An antibody Fv against an ArsR-family regulator from Rhizobium

An arginine on a short strand was the landmark of this site, offering both a long side chain to lean against and backbone groups to hydrogen bond with. It belonged to the target, a probable ArsR-family transcriptional regulator from Rhizobium, and the binder was an antibody Fv. All structures and binding effects here came from computation rather than measurement.

Target sequence: MIENDFFRALADPTRRAIFEKLAAGSMNASALREGMEISQPAMSQHLAVLRRAKLVREERQGRFVNYEVDPDGLALIAQWLAKYRAYWPERIAALKVLLKDMDQ

Starting binder: VH: QVQLVQSGAEVKKPGASVKVSCKASGYDFDVLIIHWVRQAPGQGLEWMGRIMVMFGQTKYAPRLQDRVTMTRDTSTSTVYMELSSLRSEDTAVYYCASLNVYDAYWGQGTTVTVSS VL: DVVMTQSPLSLPVTLGQPASISCKSSQSLLEGDSKPYFNWFQQRPGQSPRRLIYQISNRDPGVPDRFSGSGSGTDFTLKISRVEAEDVGVYYCLQHSVYPALFGQGTRLEIK

Backbone model:
Amino acid sequence: MIENDFFRALADPTRRAIFEKLAAGSMNASALREGMEISQPAMSQHLAVLRRAKLVREERQGRFVNYEVDPDGLALIAQWLAKYRAYWPERIAALKVLLKDMDQ
Amino acid sequence: QVQLVQSGAEVKKPGASVKVSCKASGYDFDVLIIHWVRQAPGQGLEWMGRIMVMFGQTKYAPRLQDRVTMTRDTSTSTVYMELSSLRSEDTAVYYCASLNVYDAYWGQGTTVTVSS
Amino acid sequence: DVVMTQSPLSLPVTLGQPASISCKSSQSLLEGDSKPYFNWFQQRPGQSPRRLIYQISNRDPGVPDRFSGSGSGTDFTLKISRVEAEDVGVYYCLQHSVYPALFGQGTRLEIK
Repeated sequence: MIENDFFRALADPTRRAIFEKLAAGSMNASALREGMEISQPAMSQHLAVLRRAKLVREERQGRFVNYEVDPDGLALIAQWLAKYRAYWPERIAALKVLLKDMDQ
Repeated sequence: QVQLVQSGAEVKKPGASVKVSCKASGYDFDVLIIHWVRQAPGQGLEWMGRIMVMFGQTKYAPRLQDRVTMTRDTSTSTVYMELSSLRSEDTAVYYCASLNVYDAYWGQGTTVTVSS
Repeated sequence: DVVMTQSPLSLPVTLGQPASISCKSSQSLLEGDSKPYFNWFQQRPGQSPRRLIYQISNRDPGVPDRFSGSGSGTDFTLKISRVEAEDVGVYYCLQHSVYPALFGQGTRLEIK
């Protein structure tokens, strides 16, 4: 269930771009839209998919809502991958590289 | 199973800095989020901040953000908390903790004593 | 900042009797469709804290089922159905749904 939501959420290039922005730091939806050609409703839909997948979460700061990477989702995916580590060392290594590349 | 081992006790003078280490083992270090929590003698727990290891992102308690820095070194699986401009009020036991949805692990604590 | 207020601060209980600890936030901790990051911790004398409950009501592995958490919005409760001698210690609530994260003041549970 969690891994299905994770992969579906990141199959979309716009959601990958949103996640990469949040990997650099938390920000509100208006800041996320900067440099992206998407509407506010489209951003809200993407964020909802990412929240359901536990890839991002909301954090309130005063009256504003910020978004950030959800470490709980990353921990769950890592636990799932650990079950298969002995079977797929090359795939696990490639996924770690991909996750680190998302910092850029 | 995550295991968190902290550096040893420190005695510091006011105005100095202290850097406490927290070495993680037993799991993939990159996916950890490490919180720092301190406890002054006879007092409750105070959240100091946290670092998300994968991306190096930090959030600090507002009262401390001008004096605290959290970093990580992935090559040694170690997170650091540095507190500068020490005061007597900073005398406390300092804990690192990994607080994920299904897992919670605490270091053994590091006593920092600030005395003139 | 969100203020987390625990009551009582001192809780003497007879062995085998129930105990209830309240934690109230000055601001609602609702987080969209997700359960808020609200936890209960136990600190036995001379030990590091231990998490008992995460996301309001979920027990951590190895936590006895006599511990239960409940609540929503601003009001949260930790209950111990039958207090045992090993339950002596200080109990803290923590929220990290609203920046900055904050602990309650602690509730000292003692056997009378």

Heavy- and light-chain residues carry the prefixes H: and L:, target residues carry none, and numbering runs sequentially along each chain. At the start, the light chain met the strand around that arginine, Arg60, while the heavy chain covered a neighbouring, largely helical surface. Each mutant was built on, and compared with, the best design so far, called the incumbent.

The effect of H:F55W on the target was a probable impairment of binding. In CDR-H2, H:Phe55 had rested against Phe19, Ala23, Val69 and Asp103, a mostly hydrophobic patch. The tryptophan mutant could not be placed reliably, so its contacts were unknown, though the larger ring may have fitted poorly.

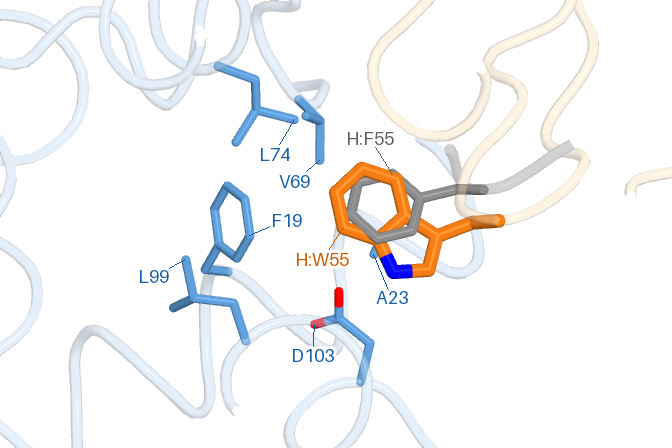
H:F55W near Phe19, Ala23 and Val69, with the old side chain gray, the new one orange and target residues blue. Dashes in these pictures mark polar contacts in a single prediction; the discussion ignores those that don't recur across predictions.

L:E31L with L:V98Y, compared with the incumbent, produced tighter predicted binding. In CDR-L1, L:Glu31 had grazed the like-charged Glu58, whereas leucine lay against Arg60. In CDR-L3, tyrosine kept valine's contact with Arg60 while offering a broader face. Either edit could have helped, and both were carried forward, although L:Ser28 lost its backbone hydrogen bond to Arg60.

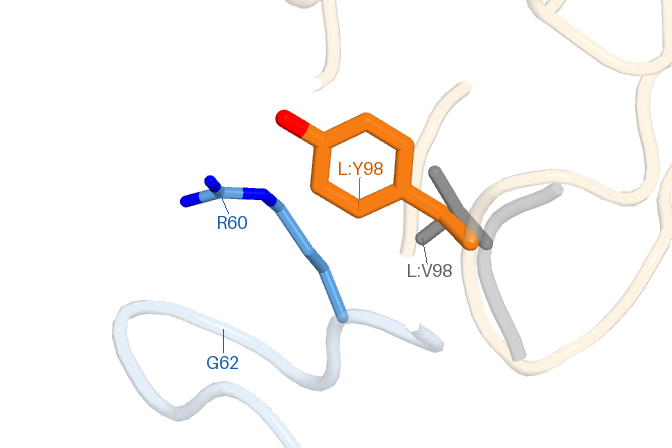
L:V98Y beside Arg60 and Gly62.

With L:Y99L, the binder appeared in the model to bind much less tightly. L:Tyr99 of CDR-L3 had lain against Glu59 and Gln61 and paired its backbone with that of Arg60. The leucine mutant had no trustworthy pose. Since leucine has the same backbone groups, the ring was probably what held this loop against the strand.

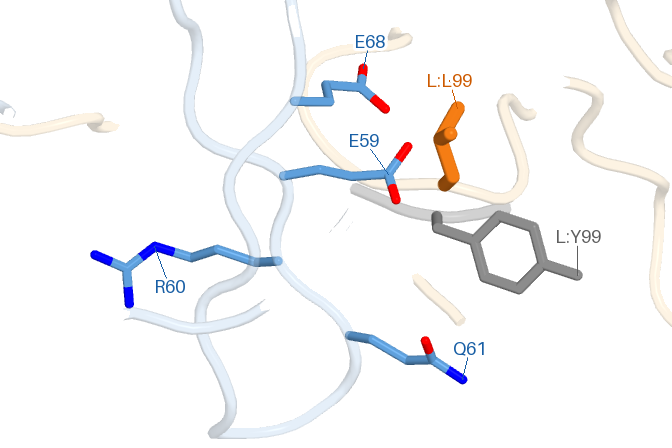
L:Y99L laid onto the earlier design's pose, with Glu59, Arg60, Gln61 and Glu68.

Adding L:L31D was expected to make binding weaker. Leucine's contact with Arg60 gave way to a carboxylate near Glu58. Repulsion was a plausible cause, consistent with the earlier gain in the mutant that removed glutamate from this position.

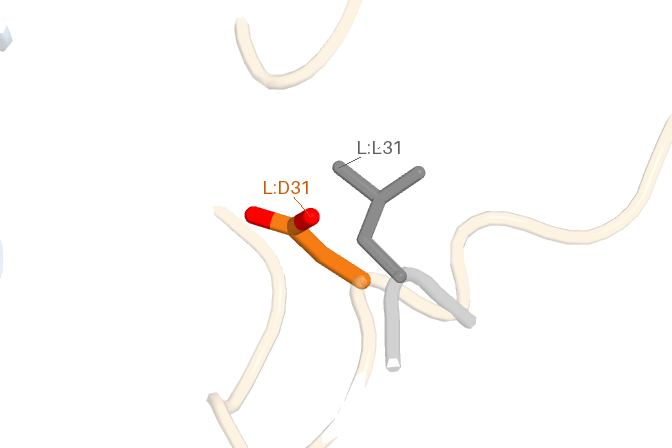
L:L31D, with the old binder laid onto the new pose and no target residue close enough to draw.

The binder with H:M52I matched the incumbent in predicted binding. H:Met52 of CDR-H2 had touched Val69 and Pro71, while the shorter isoleucine only brushed Leu74. H:Val31 lost Leu74, but new contacts from H:Gln57 to Ala24 and Gly25, and from H:Tyr102 to Ala75, may have compensated. Methionine stayed.

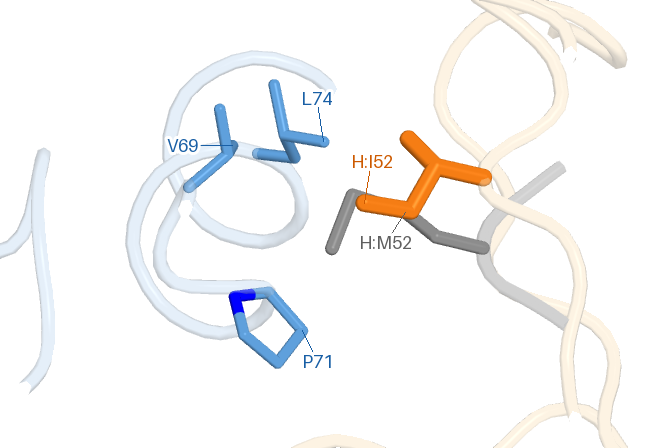
H:M52I among Val69, Pro71 and Leu74.

Following H:V31T, the binder was predicted to bind about as tightly as the incumbent. This CDR-H1 valine had touched Leu74, Ala75 and Ala78, and threonine kept Leu74 and Ala78. The similar branched shape apparently served despite its hydroxyl, but the edit was not adopted.

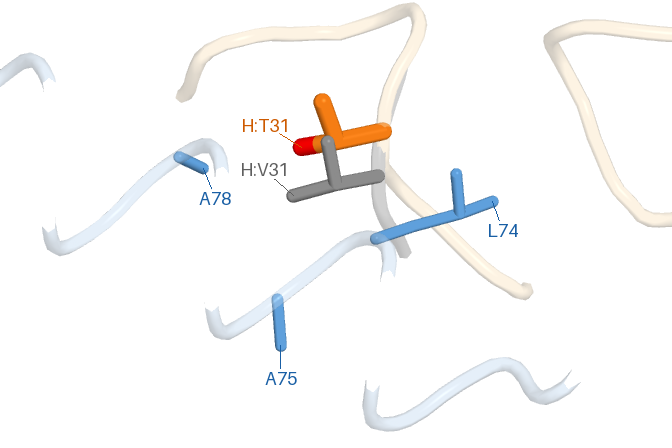
H:V31T facing Leu74, Ala75 and Ala78.

H:I33Y with L:S97N was a probable wash for binding. In CDR-H1, tyrosine retained isoleucine's contact with Pro71 and added a hydrogen bond to the Val69 backbone. In CDR-L3, asparagine paired its backbone with Arg60, where serine had only skimmed the strand, and L:His96 gained a bond to Arg57. New hydrogen bonds must repay the cost of displacing water, which may be why these brought no net gain.

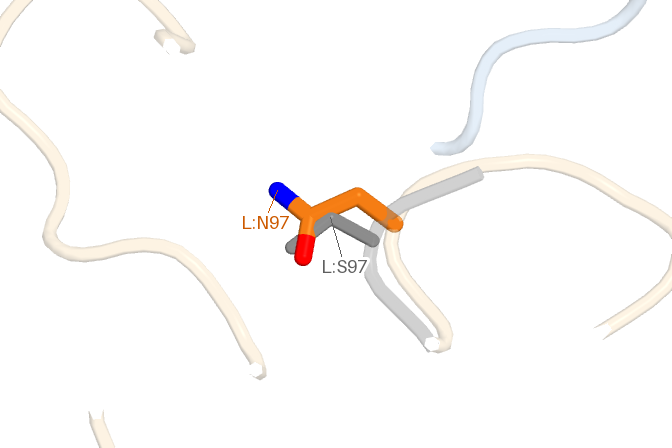
L:S97N, with no target residue close enough to draw.

L:G32S, set against the incumbent, gave tighter computed binding and was carried forward. The CDR-L1 glycine had made no lasting contact, and serine only just reached Glu58. Elsewhere, H:Gln57 gained Gly25 and H:Tyr102 gained Ala75, but both had also appeared with H:M52I without benefit. The contacts thus explained little, although replacing glycine may have steadied the loop.

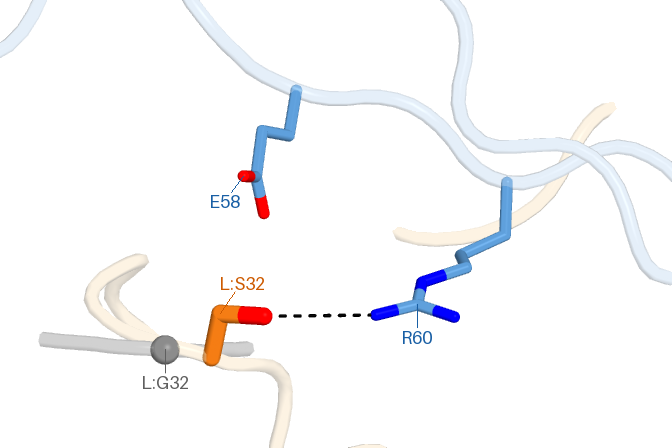
L:G32S near Glu58 and Arg60.

With H:F55L and L:H96K, the modelled binder appeared to hold the target far less tightly. H:Leu55 left Phe19, Ala23 and Val69 for the target's Leu99 and Asp103. In CDR-L3, lysine kept histidine's backbone bond to Arg57 and added a salt bridge with Asp72. Leaving the hydrophobic patch seemed the likelier harm, though the edits were not separated.

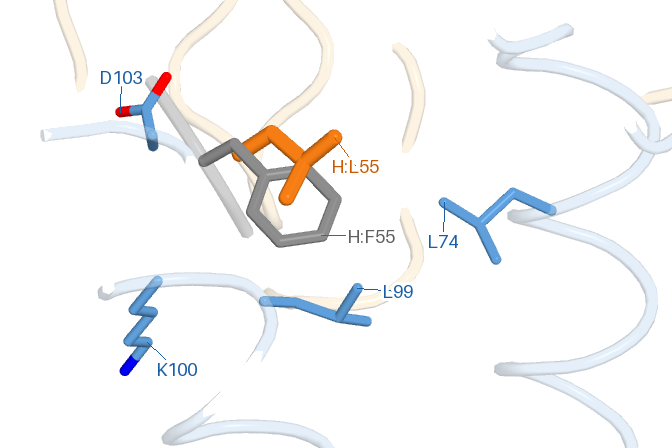
H:F55L, with the old binder laid onto the new pose, near the target's Leu74, Leu99, Lys100 and Asp103.

Adding H:Y102R, L:S34Y and L:Y37V was predicted to weaken binding. H:Tyr102 of CDR-H3 had covered Ala75, Leu76 and Gln79, whereas arginine kept only Leu76 and brought its positive charge near Lys54. In CDR-L1, the new L:Tyr34 reached Arg51 where serine had made no stable contact, but L:Val37 lost tyrosine's contact with Arg57. Repulsion and lost packing could both have contributed.

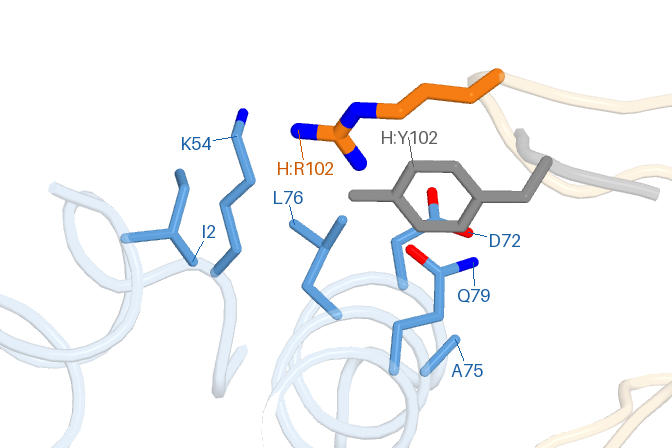
H:Y102R with Lys54, Ala75, Leu76 and Gln79.

The binder with H:D28E, H:N100F and L:Y99L fell far short of the incumbent in the prediction. Previously, H:Asp28 of CDR-H1 had formed a salt bridge with Arg85, H:Asn100 of CDR-H3 had brushed Asp72 and Ala75, and L:Tyr99 had held the strand. No dependable pose emerged. Since L:Y99L alone had been very damaging, little could be learned about its companions.

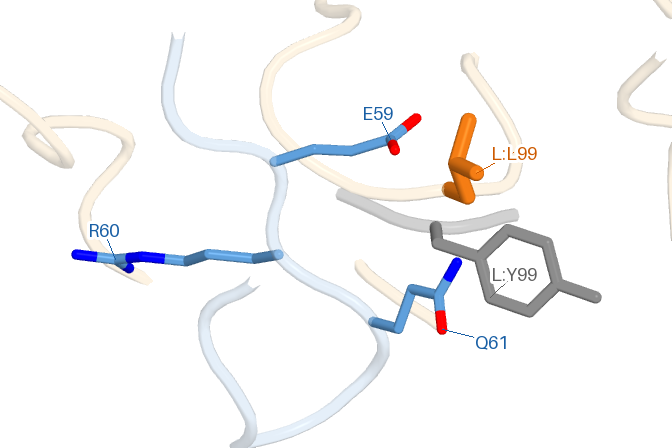
L:Y99L beside Glu59, Arg60 and Gln61.

Following H:D28Q and L:L31F, the binder was expected to bind as tightly as before, and neither edit was kept. Glutamine gave up the Arg85 salt bridge for glancing contact with Ala78 and Arg85, while phenylalanine took over leucine's place against Arg60. Unless the effects cancelled, that salt bridge mattered little and either hydrophobic side chain suited L:31.

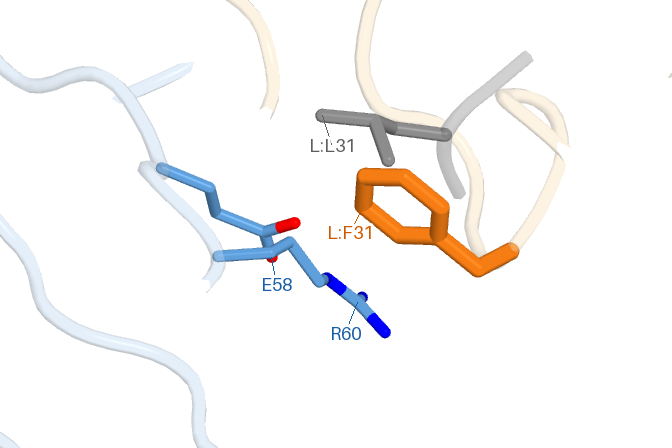
L:L31F beside Glu58 and Arg60.

H:Y102F was a probable wash against this target. Phenylalanine covered Ala75, Leu76 and Gln79 just as tyrosine had, suggesting that the position supplied nonpolar surface and the hydroxyl added little. The incumbent stood.

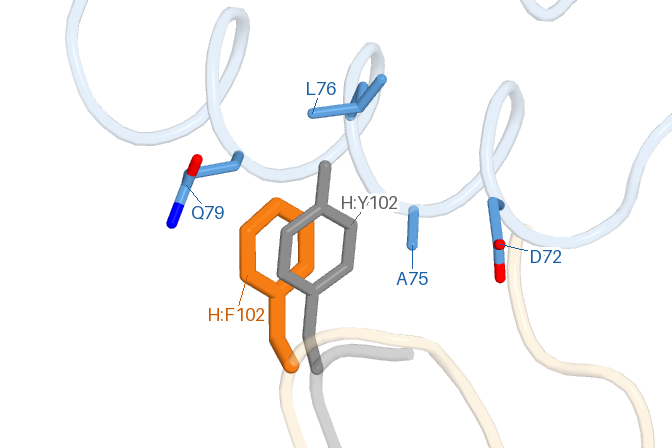
H:Y102F against Ala75, Leu76 and Gln79.

H:A104E yielded tighter predicted binding than the incumbent and was retained. Neither alanine nor glutamate made a persistent target contact from this CDR-H3 position. Elsewhere, H:Tyr27 gained Ala78, H:Asp28 switched its salt bridge from Arg85 to Lys96, and H:Asp30 paired with Lys100. The effect was presumably indirect, perhaps through loop shape or overall charge.

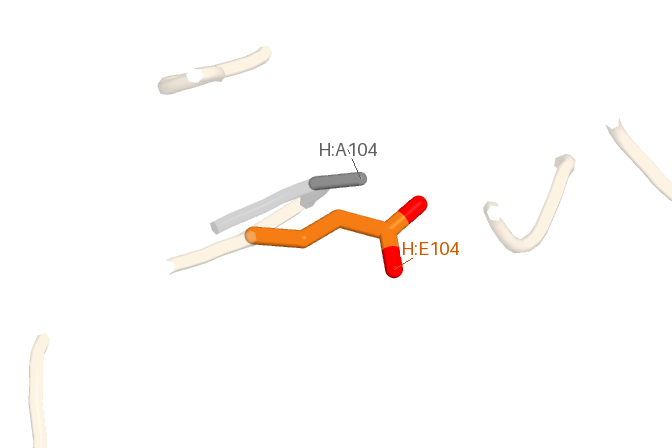
H:A104E, with no target residue close enough to draw.

With H:F55I and L:L31F, the binder appeared by computation to bind much less tightly. Isoleucine kept only Ala23 from the patch that H:Phe55 had covered, and the salt bridge from H:Asp30 to Lys100 disappeared. L:Phe31 pressed against Glu58 and Arg60, which leucine now only grazed. Because L:L31F had been tolerated in an earlier pairing, suspicion fell mainly on the loss of the heavy-chain ring.

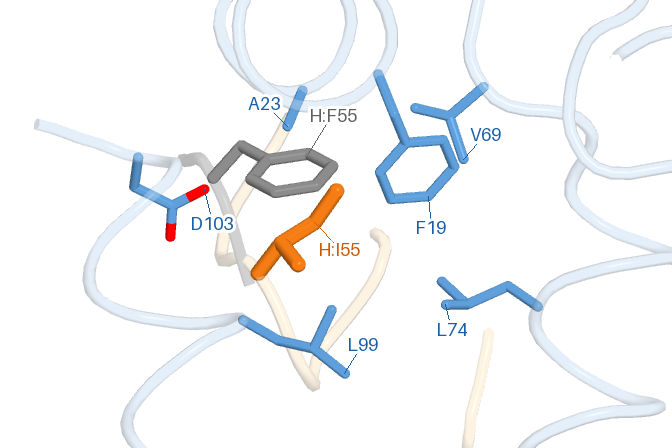
H:F55I near Phe19, Ala23 and Val69.

Adding H:N100W made the expected binding weaker. Tryptophan touched Ala75, as asparagine had, but H:Val101 lost its backbone bond to Asp72, H:Tyr102 lost Ala75, and L:Ser32 lost a backbone bond to Glu58. The bulky ring probably displaced its neighbours, and a restored salt bridge from H:Asp28 to Arg85 did not make up for it.

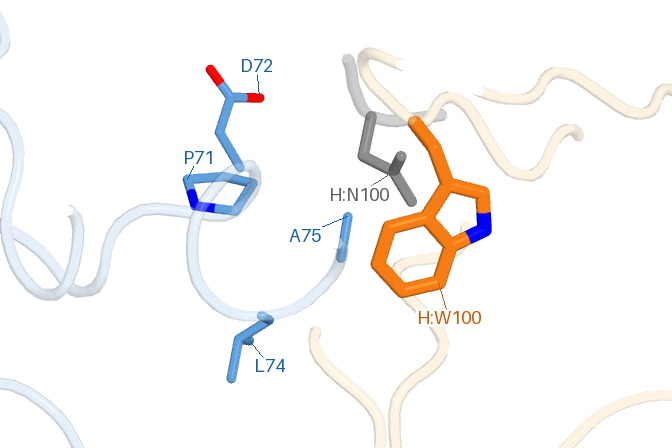
H:N100W among Pro71, Asp72, Leu74 and Ala75.

The binder with H:V31T, H:Y102L and L:Y37P was predicted to outbind the incumbent, and all these edits were carried forward. Threonine kept Ala78, leucine kept Ala75, Leu76 and Gln79, and proline loosened tyrosine's contact with Arg57. The new contacts lay elsewhere: H:Lys59 bonded to Ser26, the L:Leu30 backbone bonded to Arg60, and L:Asp33 formed a salt bridge with Arg52. Proline may have reshaped CDR-L1, but no edit could be credited individually.

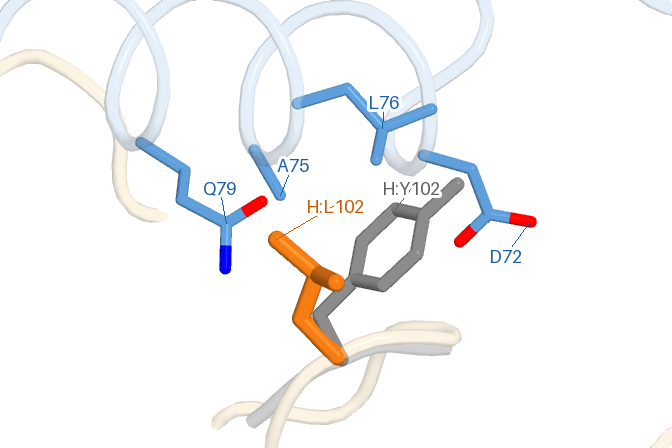
H:Y102L against Ala75, Leu76 and Gln79.

Following H:D103S and L:P37Y, the binder was computed to bind about as tightly as the incumbent, which stayed. Neither aspartate nor serine engaged the target consistently from this CDR-H3 position. Tyrosine regained Arg57 and H:Val101 gained Leu76, while the links from L:Asp33 to Arg52, H:Lys59 to Ser26 and L:His96 to Glu59 were lost. This looked like an even trade and cautioned against crediting proline alone for the previous gain.

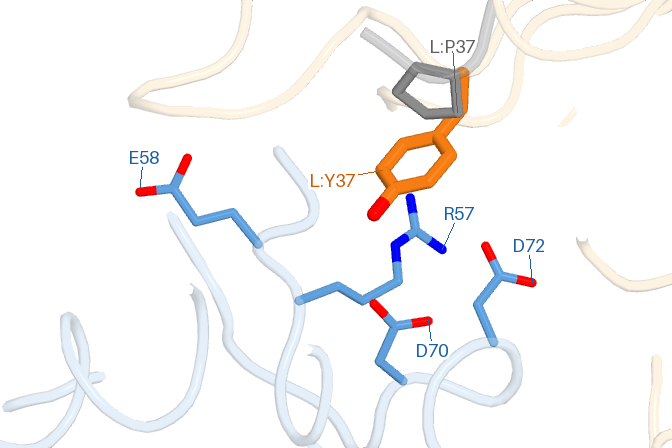
L:P37Y near Arg57, Glu58, Asp70 and Asp72.

The best design overall therefore carried H:V31T, H:Y102L, H:A104E, L:E31L, L:G32S, L:Y37P and L:V98Y. Its predicted binding was far better than that of the start, though its modelled interface was only moderately certain.

Final binder: VH: QVQLVQSGAEVKKPGASVKVSCKASGYDFDTLIIHWVRQAPGQGLEWMGRIMVMFGQTKYAPRLQDRVTMTRDTSTSTVYMELSSLRSEDTAVYYCASLNVLDEYWGQGTTVTVSS VL: DVVMTQSPLSLPVTLGQPASISCKSSQSLLLSDSKPPFNWFQQRPGQSPRRLIYQISNRDPGVPDRFSGSGSGTDFTLKISRVEAEDVGVYYCLQHSYYPALFGQGTRLEIK

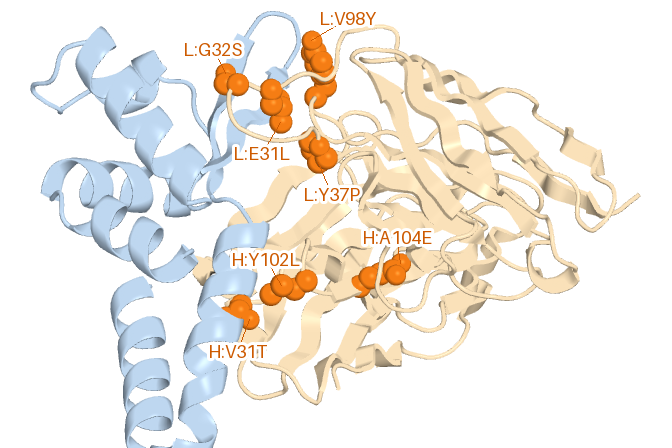
The whole final complex, with the target pale blue, the binder pale orange and side chains that differ from the start shown as orange spheres.

The predictions favored a binder with aromatic anchors on both chains: phenylalanine at H:55 against Phe19, Ala23 and Val69, and tyrosine at L:99 against Glu59 and Gln61. Along the Arg57 to Gln61 strand, they favored backbone hydrogen bonds from the light-chain loops, serine over glycine at L:32, and uncharged bulk near Arg60 at L:31 and L:98. The helix bearing Ala75, Leu76 and Gln79 suited a hydrophobic side chain at H:102, whether leucine or aromatic, with valine or threonine at H:31. Glutamate at H:104 helped without a steady contact. The best model also matched charges, with H:Arg50 and H:Lys59 at Glu68 and L:Asp33 at Arg51 and Arg52, though these pairs were never tested directly.

The predictions disfavored tryptophan at H:55 or H:100, leucine at L:99, and an acidic side chain at L:31 near Glu58. With less certainty, since other edits came along, they also argued against aliphatic side chains at H:55 and arginine at H:102 near Lys54.